Designing a nanobody against a Methanohalophilus response regulator

Target, a response regulator from Methanohalophilus: MHISEHPRIVIVEDEMIVAMGIKLKLESMGYVCSMVSNGLSALKVVRKQNPDVILMDIILKGEIDGVETAALIKKNYDIPLIFLTGDSSAETRERALAVSPAAFIEKPFMDIELKDAIENALYSRMIKPNIRRKYSIRL

Starting nanobody, numbered sequentially along its chain: QVQLVESGGGLVQAGGSLRLSCAASGISGTLDFMAWYRQDPGKQRALVARILESGLATYDDSVKGRFTISRDNAKNTVHLQMNSLKPEDTAVYYCNALRFEDIKLYWGQGTQVTVSS

Computed backbone of the complex, before any changes:
């Protein structure tokens, strides 16, 4: 596994305006982003694109919810996954924690919260054995 | 090719119980999730319950506490134990499954459940 020069992020969010807002912010930070609005499409895009990080809304419309989608991805890929949560019960949060996400971010969130979570997830992948570093670690 | 076959439907009095079963054939390996949907006349199919290979289950609010989904991964079968049935539970019940290898949903032909008052 390697980190590309422009890390690729898949955004799984069924509200188009929210997804576009996240995409524009992340693109301004130098990331390459794709958006999908449901779990089955997320599975297909992750298989096709092999992204570096996944942003997953816990609440998704469609055949599978965000927690179920995340569980399927984590079963089949070693890709850090960050949950975005706007309103979740203790039961939903417990289900989501069982997937072992890289982070939770509550909506509404500040840009720095999102940036830090993504950078931490990318950094954790870089220091694993057999991962080539794409970012200079100088200092 | 993947085929899903339901059984266990029928006529039952309100307050009674039924156990639906669904067997998958034509696959090698385990289905990633299996589920039950139901369809009222004139309406779209709606989720009743879903269960992942891991055992993680999701229920529609209208059936929580009354219905229990379970699966046997070795046999690729899913069951729905339906207790405390109400006339409102009358519907055609469909087995549904996902195979991750092709990210494709499979559907059974449906089994009728009728709950008389």
């Amino acid at each position: 596994m390697h980190i590309s020069e422009h890390p690729r992020i898949v955004i799984v969010e069924d509200e188009m305006i929210v997804a576009m807002g996240i995409k524009l912010k992340l693109e301004s930070m130098g990331y390459v982003c794709s958006m999908v609005s449901n779990g089955l499409s997320a599975l297909k895009v992750v298989r096709k694109q092999n992204p570096d990080v996944i942003l997953m809304d816990i609440i998704l419309k469609g055949e599978i919810d965000g927690v179920e989608t995340a569980a399927l991805i984590k079963k089949n890929y070693d890709i850090p996954l960050i949950f975005l949560t706007g309103d979740s019960s203790a039961e939903t949060r417990e289900r989501a924690l069982a997937v072992s996400p890289a982070a939770f971010i509550e909506k509404p969130f500040m840009d720095i919260e999102l940036k830090d979570a993504i950078e931490n997830a990318l950094y954790s992948r870089m220091i694993k054995p057999n991962i080539r570093r794409k970012y200079s670690i100088r200092l | 090719q993947v085929q899903l076959v339901e059984s266990g439907g029928g006529l039952v009095q309100a307050g009674g119980s039924l156990r639906l079963s669904c067997a998958a054939s034509g696959i090698s390996g385990t289905l990633d999730f299996m589920a039950w949907y139901r369809q009222d006349p004139g309406k779209q199919r709606a989720l009743v319950a879903r269960i992942l290979e891991s055992g993680l289950a999701t229920y529609d609010d209208s059936v929580k506490g009354r219905f229990t989904i379970s699966r046997d991964n070795a046999k690729n079968t899913v069951h729905l134990q339906m207790n405390s049935l109400k006339p409102e539970d009358t519907a055609v019940y469909y087995c549904n499954a996902l195979r991750f290898e092709d990210i494709k949903l499979y559907w059974g032909q449906g089994t009728q459940v009728t709950v008389s008052s």

All structures and binding effects described here were predicted by computation, not measured.

1. With the binder substitutions D32E, R50Y, L52V and I103R, the predicted interface was far less stable than that of the parent, here the starting nanobody. The parent's R50, in CDR2, had formed a salt bridge with target E68, and its I103, in CDR3, had rested against target L43, K44 and R47. The variant could not be placed reliably. Losing the bridge and bringing arginine to a basic patch may both have hurt.

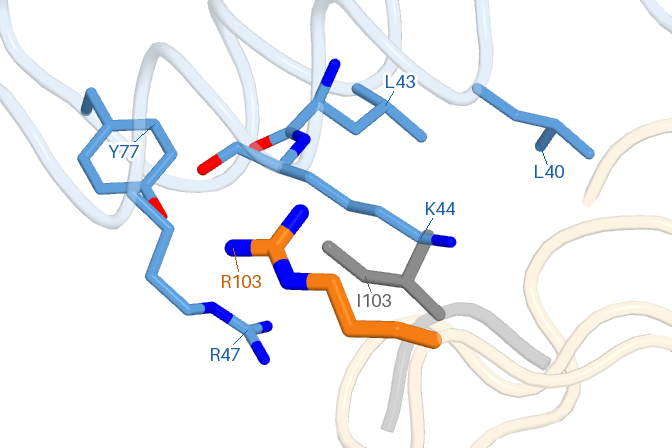
I103R, overlaid on the parent's pose, with the old side chain gray, the new one orange and target L40, L43, K44, R47 and Y77 blue. Only one of the repeated predictions is pictured each time, with dashes for its possible hydrogen bonds; the discussion ignores those that don't recur across predictions.

2. The F100K variant was expected to bind far less tightly than the parent. In CDR3, F100 had lain against target L43, N76 and Y77, with its backbone hydrogen-bonded to target R47. No dependable binding geometry emerged with lysine, whose positive charge may have been unwelcome near target R47 and K75.

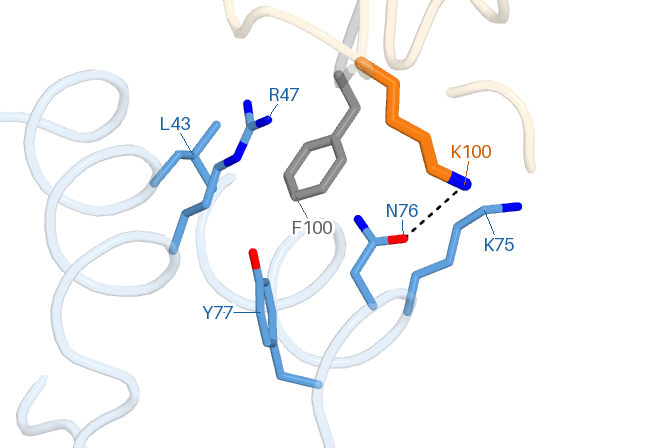
F100K with target L43, R47, K75, N76 and Y77.

3. Computationally, the binder carrying A57I bound more favorably than the parent, and it became the new parent. This CDR2 alanine had made no lasting contact, and isoleucine only grazed target R95. Its neighbors gained more: binder L52 now reached target L72, and binder L56 settled against target V67 and E68. The benefit was probably indirect, arising from how the loop sat.

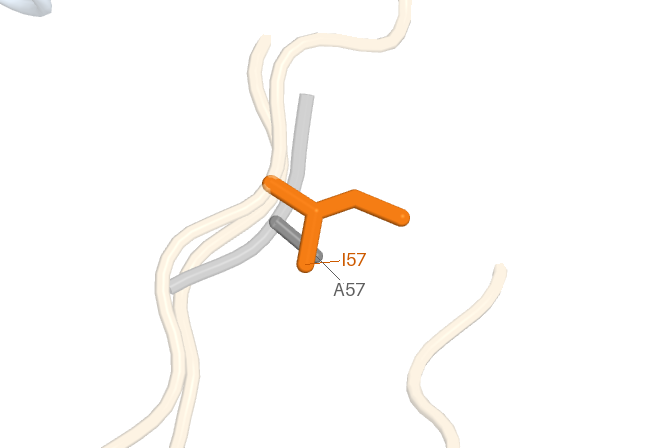
A57I, with no target residue near enough to be drawn.

4. A design combining D32F, R50Y, E101W and L105H was set against the parent, and its predicted binding was far inferior. The substitutions removed the charges that had paired binder D32 with target K75 and binder R50 with target E68. They also altered CDR3, where the E101 backbone had bonded to target R47 and L105 had touched target L40 and E63. The variant's position was too uncertain to show which change mattered.

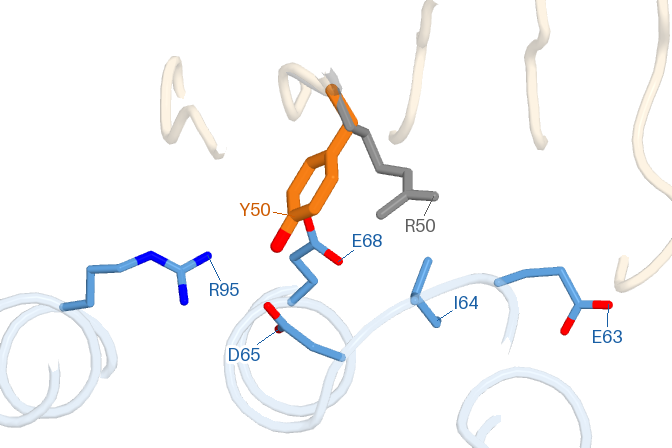
R50Y, overlaid on the parent's pose, with target E63, I64, D65, E68 and R95.

5. After F100Q, the modelled interface was more stable, and the substitution was carried forward. Glutamine kept the contact with target L43 and the backbone bond to target R47. It gave up the ring's packing against target N76 and Y77, but met target L72 and hydrogen-bonded to that residue's backbone and to N76. This site appeared to suit a neutral amide, which can satisfy polar partners without bringing the charge of lysine.

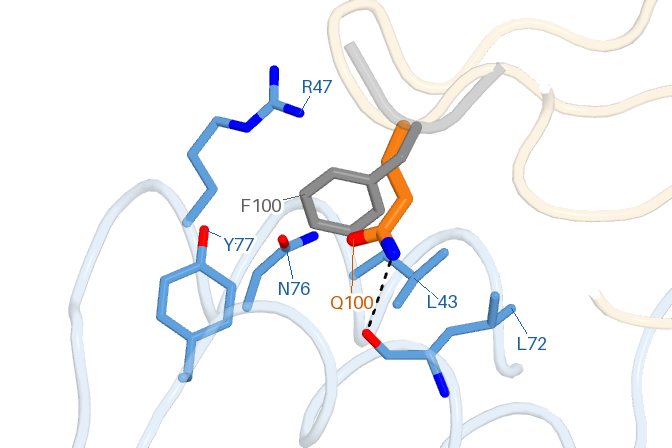
F100Q with target L43, R47, L72, N76 and Y77.

6. The F33W variant was predicted to bind less tightly than the parent. In CDR1, F33 had leaned on target I64, and tryptophan kept that contact while extending to target L40 and L72. The contacts did not explain the decline, although the larger ring may have fitted with some strain.

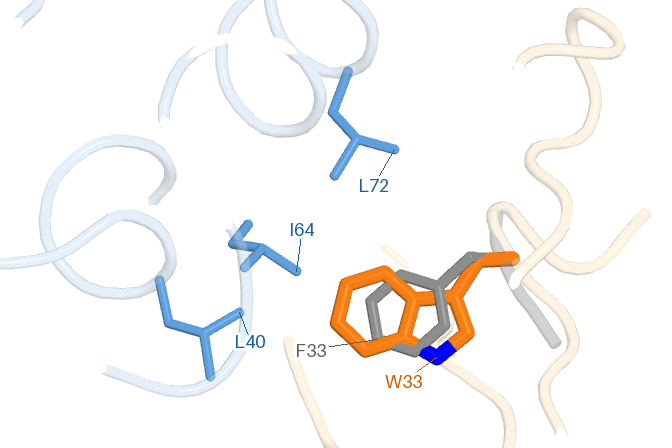
F33W with target L40, I64 and L72.

7. In the computation, the binder carrying F33L, R50N, L52F and L98R bound far less favorably than the parent. Binder F33 and R50 had both covered target I64, binder L52 had met target E68 and L72, and binder L98 had skimmed target L40, L43 and L72. No trustworthy complex was obtained. Asparagine could not replace the salt bridge from binder R50, and arginine at 98 would plausibly have put a charge among leucines.

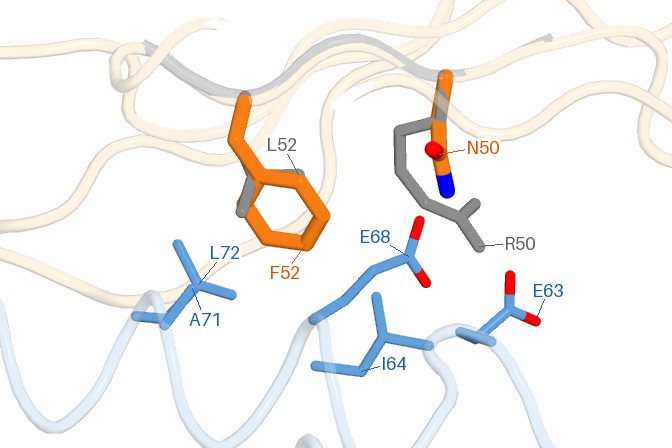
L52F and R50N, overlaid on the parent's pose, with target E63, I64, E68, A71 and L72.

8. When the variant with D32S, R50K, L52Y and L56F was compared with the parent, its computed binding was far inferior. Its placement remained unresolved. Lysine kept the charge at binder position 50 but lacked the branched head of arginine, a residue that had engaged both target E68 and the E63 backbone. The new rings may also have crowded target V67, E68 and L72, while serine gave up the charge facing target K75.

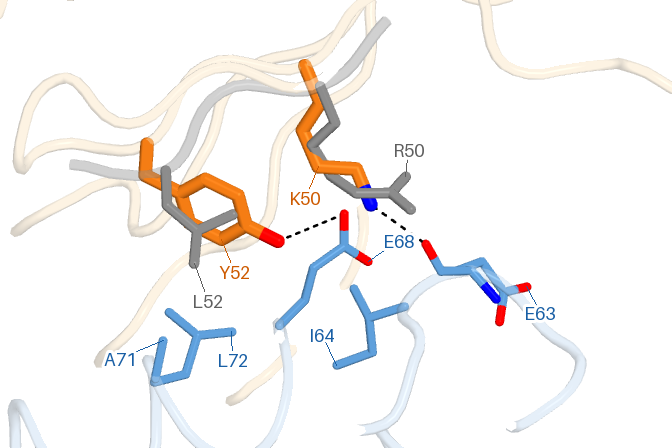
R50K and L52Y with target E63, I64, E68, A71 and L72.

9. The interface after T58I was predicted to be far less stable. This CDR2 threonine had hydrogen-bonded to target E68 and R95, whereas the variant found no convincing position on the target. Isoleucine shares threonine's branching but has no hydroxyl, which suggested that the polar group was important.

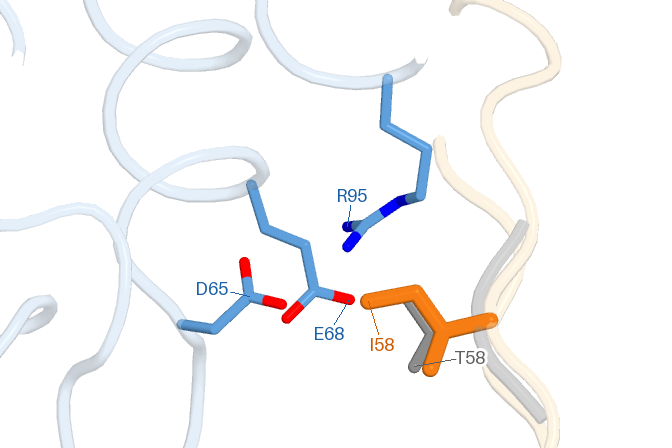
T58I with target D65, E68 and R95.

10. The L56Y variant was expected to bind far more weakly than the parent. Tyrosine preserved this CDR2 position's packing with target V67 and E68 and added a hydrogen bond to target R95, while binder D32 picked up target L72. However, binder L52 lost target E68, and binder Q100 lost its packing and hydrogen bond with target L72. The ring seemed to gain a local bond by disturbing the wider fit.

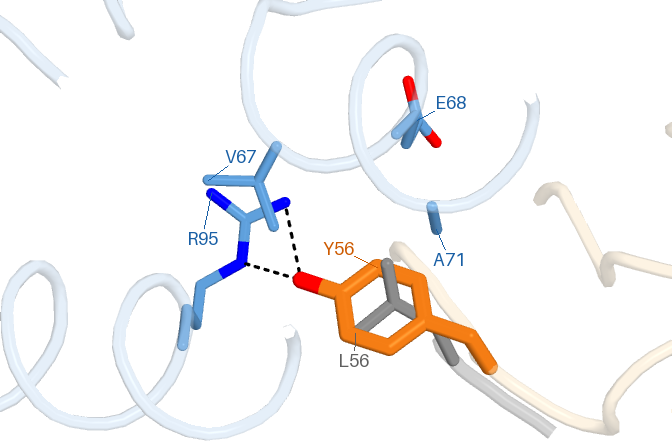
L56Y with target V67, E68, A71 and R95.

11. As modelled, the binder carrying D32S, L52I, L56M and E101D bound less favorably than the parent. Binder M56 additionally reached target A71, and binder D101 retained the backbone bond to target R47, but binder I52 held only target L72. The salt bridges from binder D32 and E53 to target K75 disappeared, and binder Q100 disengaged from target L72. These losses probably outweighed the added packing.

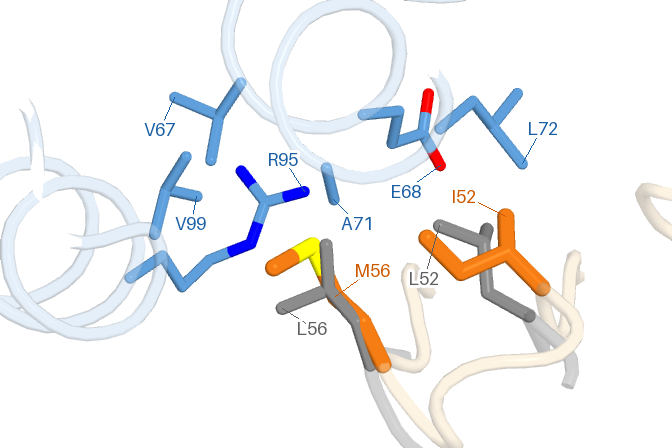
L56M and L52I with target V67, E68, A71, L72, R95 and V99.

12. Set against the parent, the T58Y variant showed far inferior predicted binding. Tyrosine merely brushed target E68 and R95, the partners of threonine's hydrogen bonds. Together with T58I, this suggested that binder position 58 needed a hydroxyl held close to the backbone.

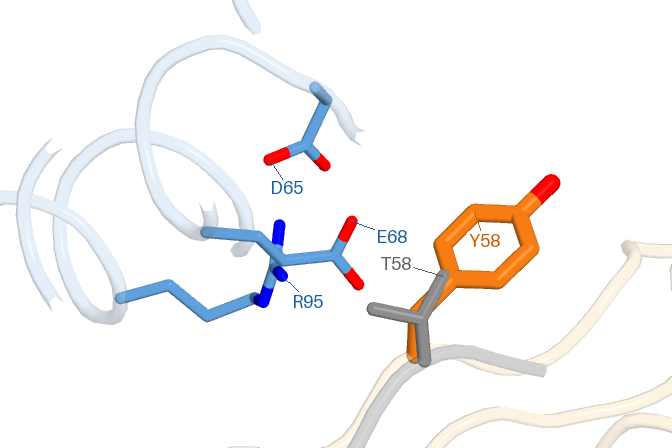
T58Y with target D65, E68 and R95.

13. After R50N, L56Q, Q100L and E101W, the computed interface was far less stable. Binder N50 kept only a hydrogen bond to target E68, and binder Q56 scarcely reached target V67 and A71. Binder L100 packed against target L43, L72 and K75 but lacked the amide's hydrogen bonds, while the W101 backbone still bonded to target R47. Binder L52 also lost its packing, and framework Y37 lost a bond to target E63, so the damage appeared widespread.

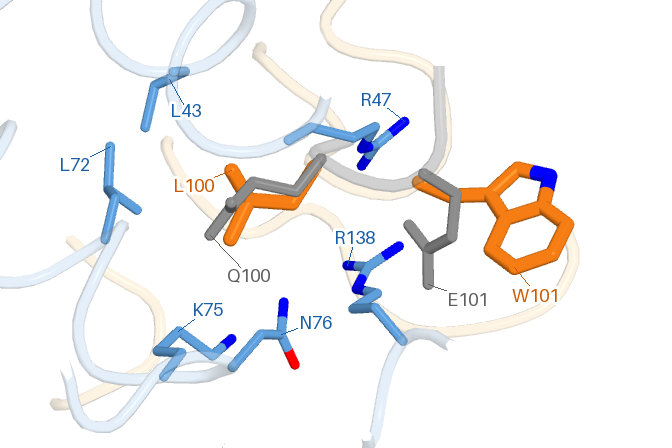
Q100L and E101W with target L43, R47, L72, K75, N76 and R138.

14. The variant with L98F, R99L, I103M and L105Q was predicted to bind more tightly than the parent, and all four CDR3 substitutions were carried forward. Binder F98 sat against target L40 and L43, which leucine had only skimmed. Binder M103 spanned target L43, K44 and R47, whereas the parent's isoleucine had no longer reached R47. Binder position 99 still made no steady contact, and Q105 loosened its hold on target L40 and E63. Fuller nonpolar coverage of this helix was a plausible cause, though no substitution was tested alone.

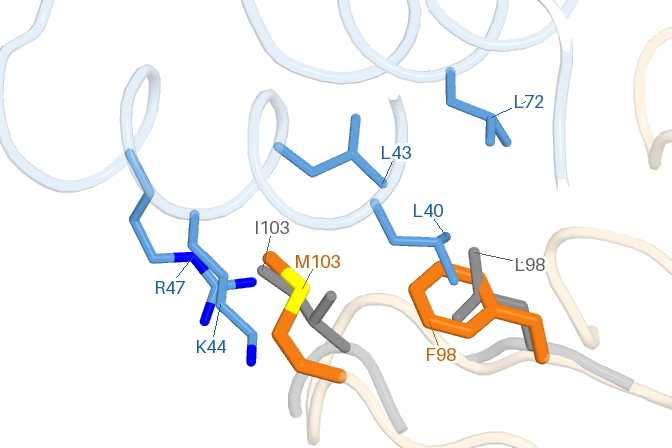
I103M and L98F with target L40, L43, K44, R47 and L72.

15. Computationally, the binder carrying D32L, T58R, F98Y and M103F bound far less favorably than the new parent. Binder R58 formed salt bridges with target D65 and E68 but dropped the bond to target R95. Binder Y98 packed much as phenylalanine had, while binder F103 and Q100 lost target L43 and binder L56 lost target V67. Target K75 also lost its bridges to binder positions 32 and 53. The new charge pairs apparently could not compensate.

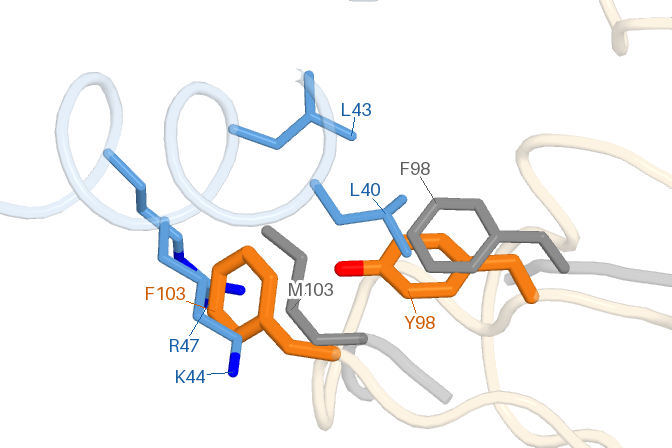
M103F and F98Y with target L40, L43, K44 and R47.

16. A design with F33M, L52F, E53D and L56A was compared with the parent, and its modelled binding was far inferior. With no reliable complex, the reasons could only be inferred. The shorter binder residues D53 and A56 may have fallen short of target K75 and of target V67 and E68, respectively. The new shapes at binder positions 33 and 52 may have fitted poorly over target I64 and L72.

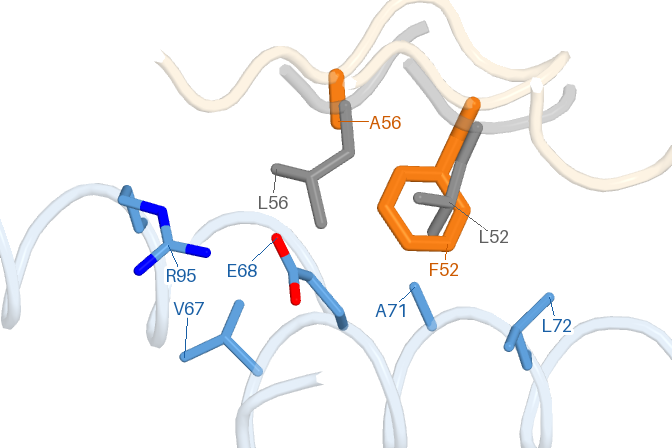
L52F and L56A with target V67, E68, A71, L72 and R95.

17. With F98T, the predicted interface was far less stable. The binder's phenylalanine had covered target L40 and L43, and without it the nanobody had no well-defined placement. Threonine was probably too short and polar for this patch, consistent with the light contact made earlier by the mid-sized leucine.

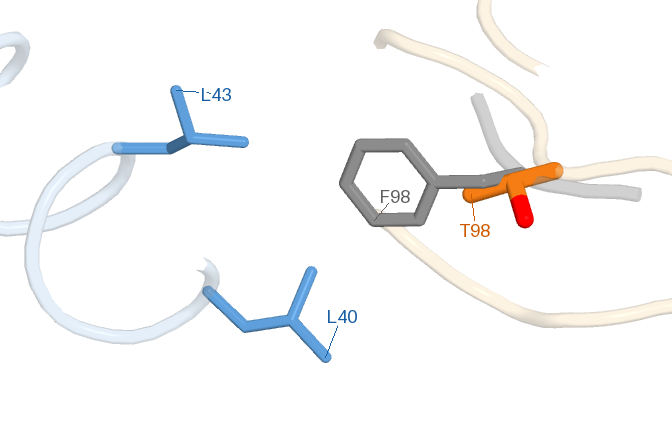
F98T with target L40 and L43.

18. The variant with D32N, F33L, R50L and F98Y was expected to bind far less tightly than the parent. Its geometry could not be established. It lacked charges that had paired with target K75 and E68, as well as the ring over target I64, and it brought a hydroxyl toward target L40 and L43. Every design that replaced binder R50 fared far worse, although each also carried other substitutions.

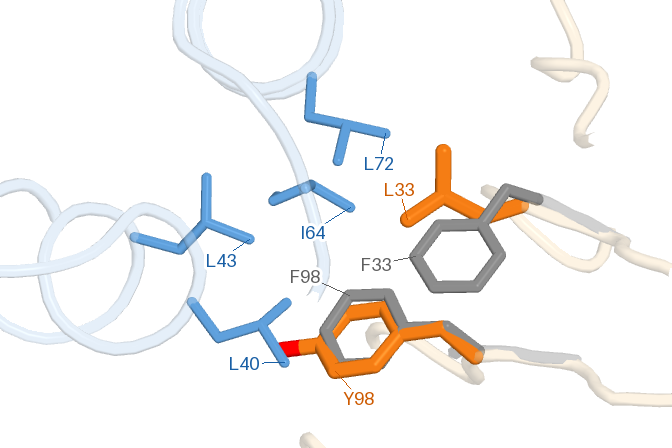
F98Y and F33L, overlaid on the parent's pose, with target L40, L43, I64 and L72.

The best overall was design 14, carrying A57I, L98F, R99L, F100Q, I103M and L105Q. Its predicted binding was far better than that of the starting nanobody, and its interface was modelled with confidence.

Final nanobody: QVQLVESGGGLVQAGGSLRLSCAASGISGTLDFMAWYRQDPGKQRALVARILESGLITYDDSVKGRFTISRDNAKNTVHLQMNSLKPEDTAVYYCNAFLQEDMKQYWGQGTQVTVSS

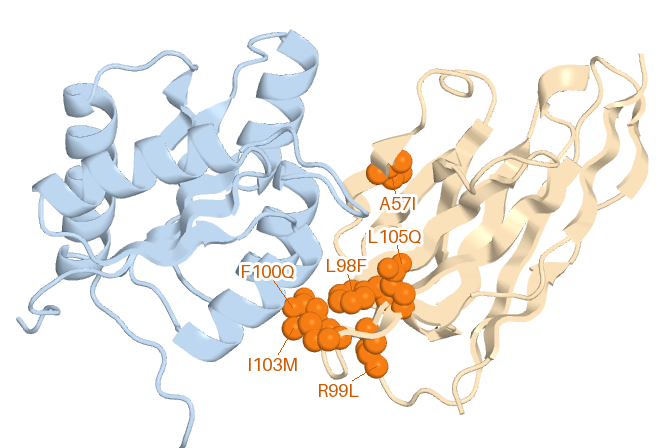
The final complex, with the target pale blue, the binder pale orange and the side chains that differ from the start as orange spheres.

On the target helix bearing L40, L43, K44 and R47, the predictions favored nonpolar cover from CDR3, with phenylalanine at binder position 98 and, less certainly, methionine at 103. At binder position 100 they favored a neutral amide able to bond with target N76 and the L72 backbone.

The favored designs also kept a polar network. Binder R50 engaged target E63, I64 and E68, the short hydroxyl side chain of binder T58 bonded to target E68 and R95, and the binder's acidic D32 and E53 paired with target K75. From the binder's framework, Y37 met target E63 and K64 met target E91. Alongside these, the predictions favored phenylalanine at binder position 33 over target I64, leucines at 52 and 56 along target V67, E68 and L72, and isoleucine at 57 in an apparently supporting role.

The predictions disfavored larger rings at binder positions 33 and 56, isoleucine or tyrosine at 58, threonine at 98 and lysine at 100. Combined substitutions also argued, less directly, against replacing binder R50 or D32. Added contacts were generally favored only when the existing network survived them.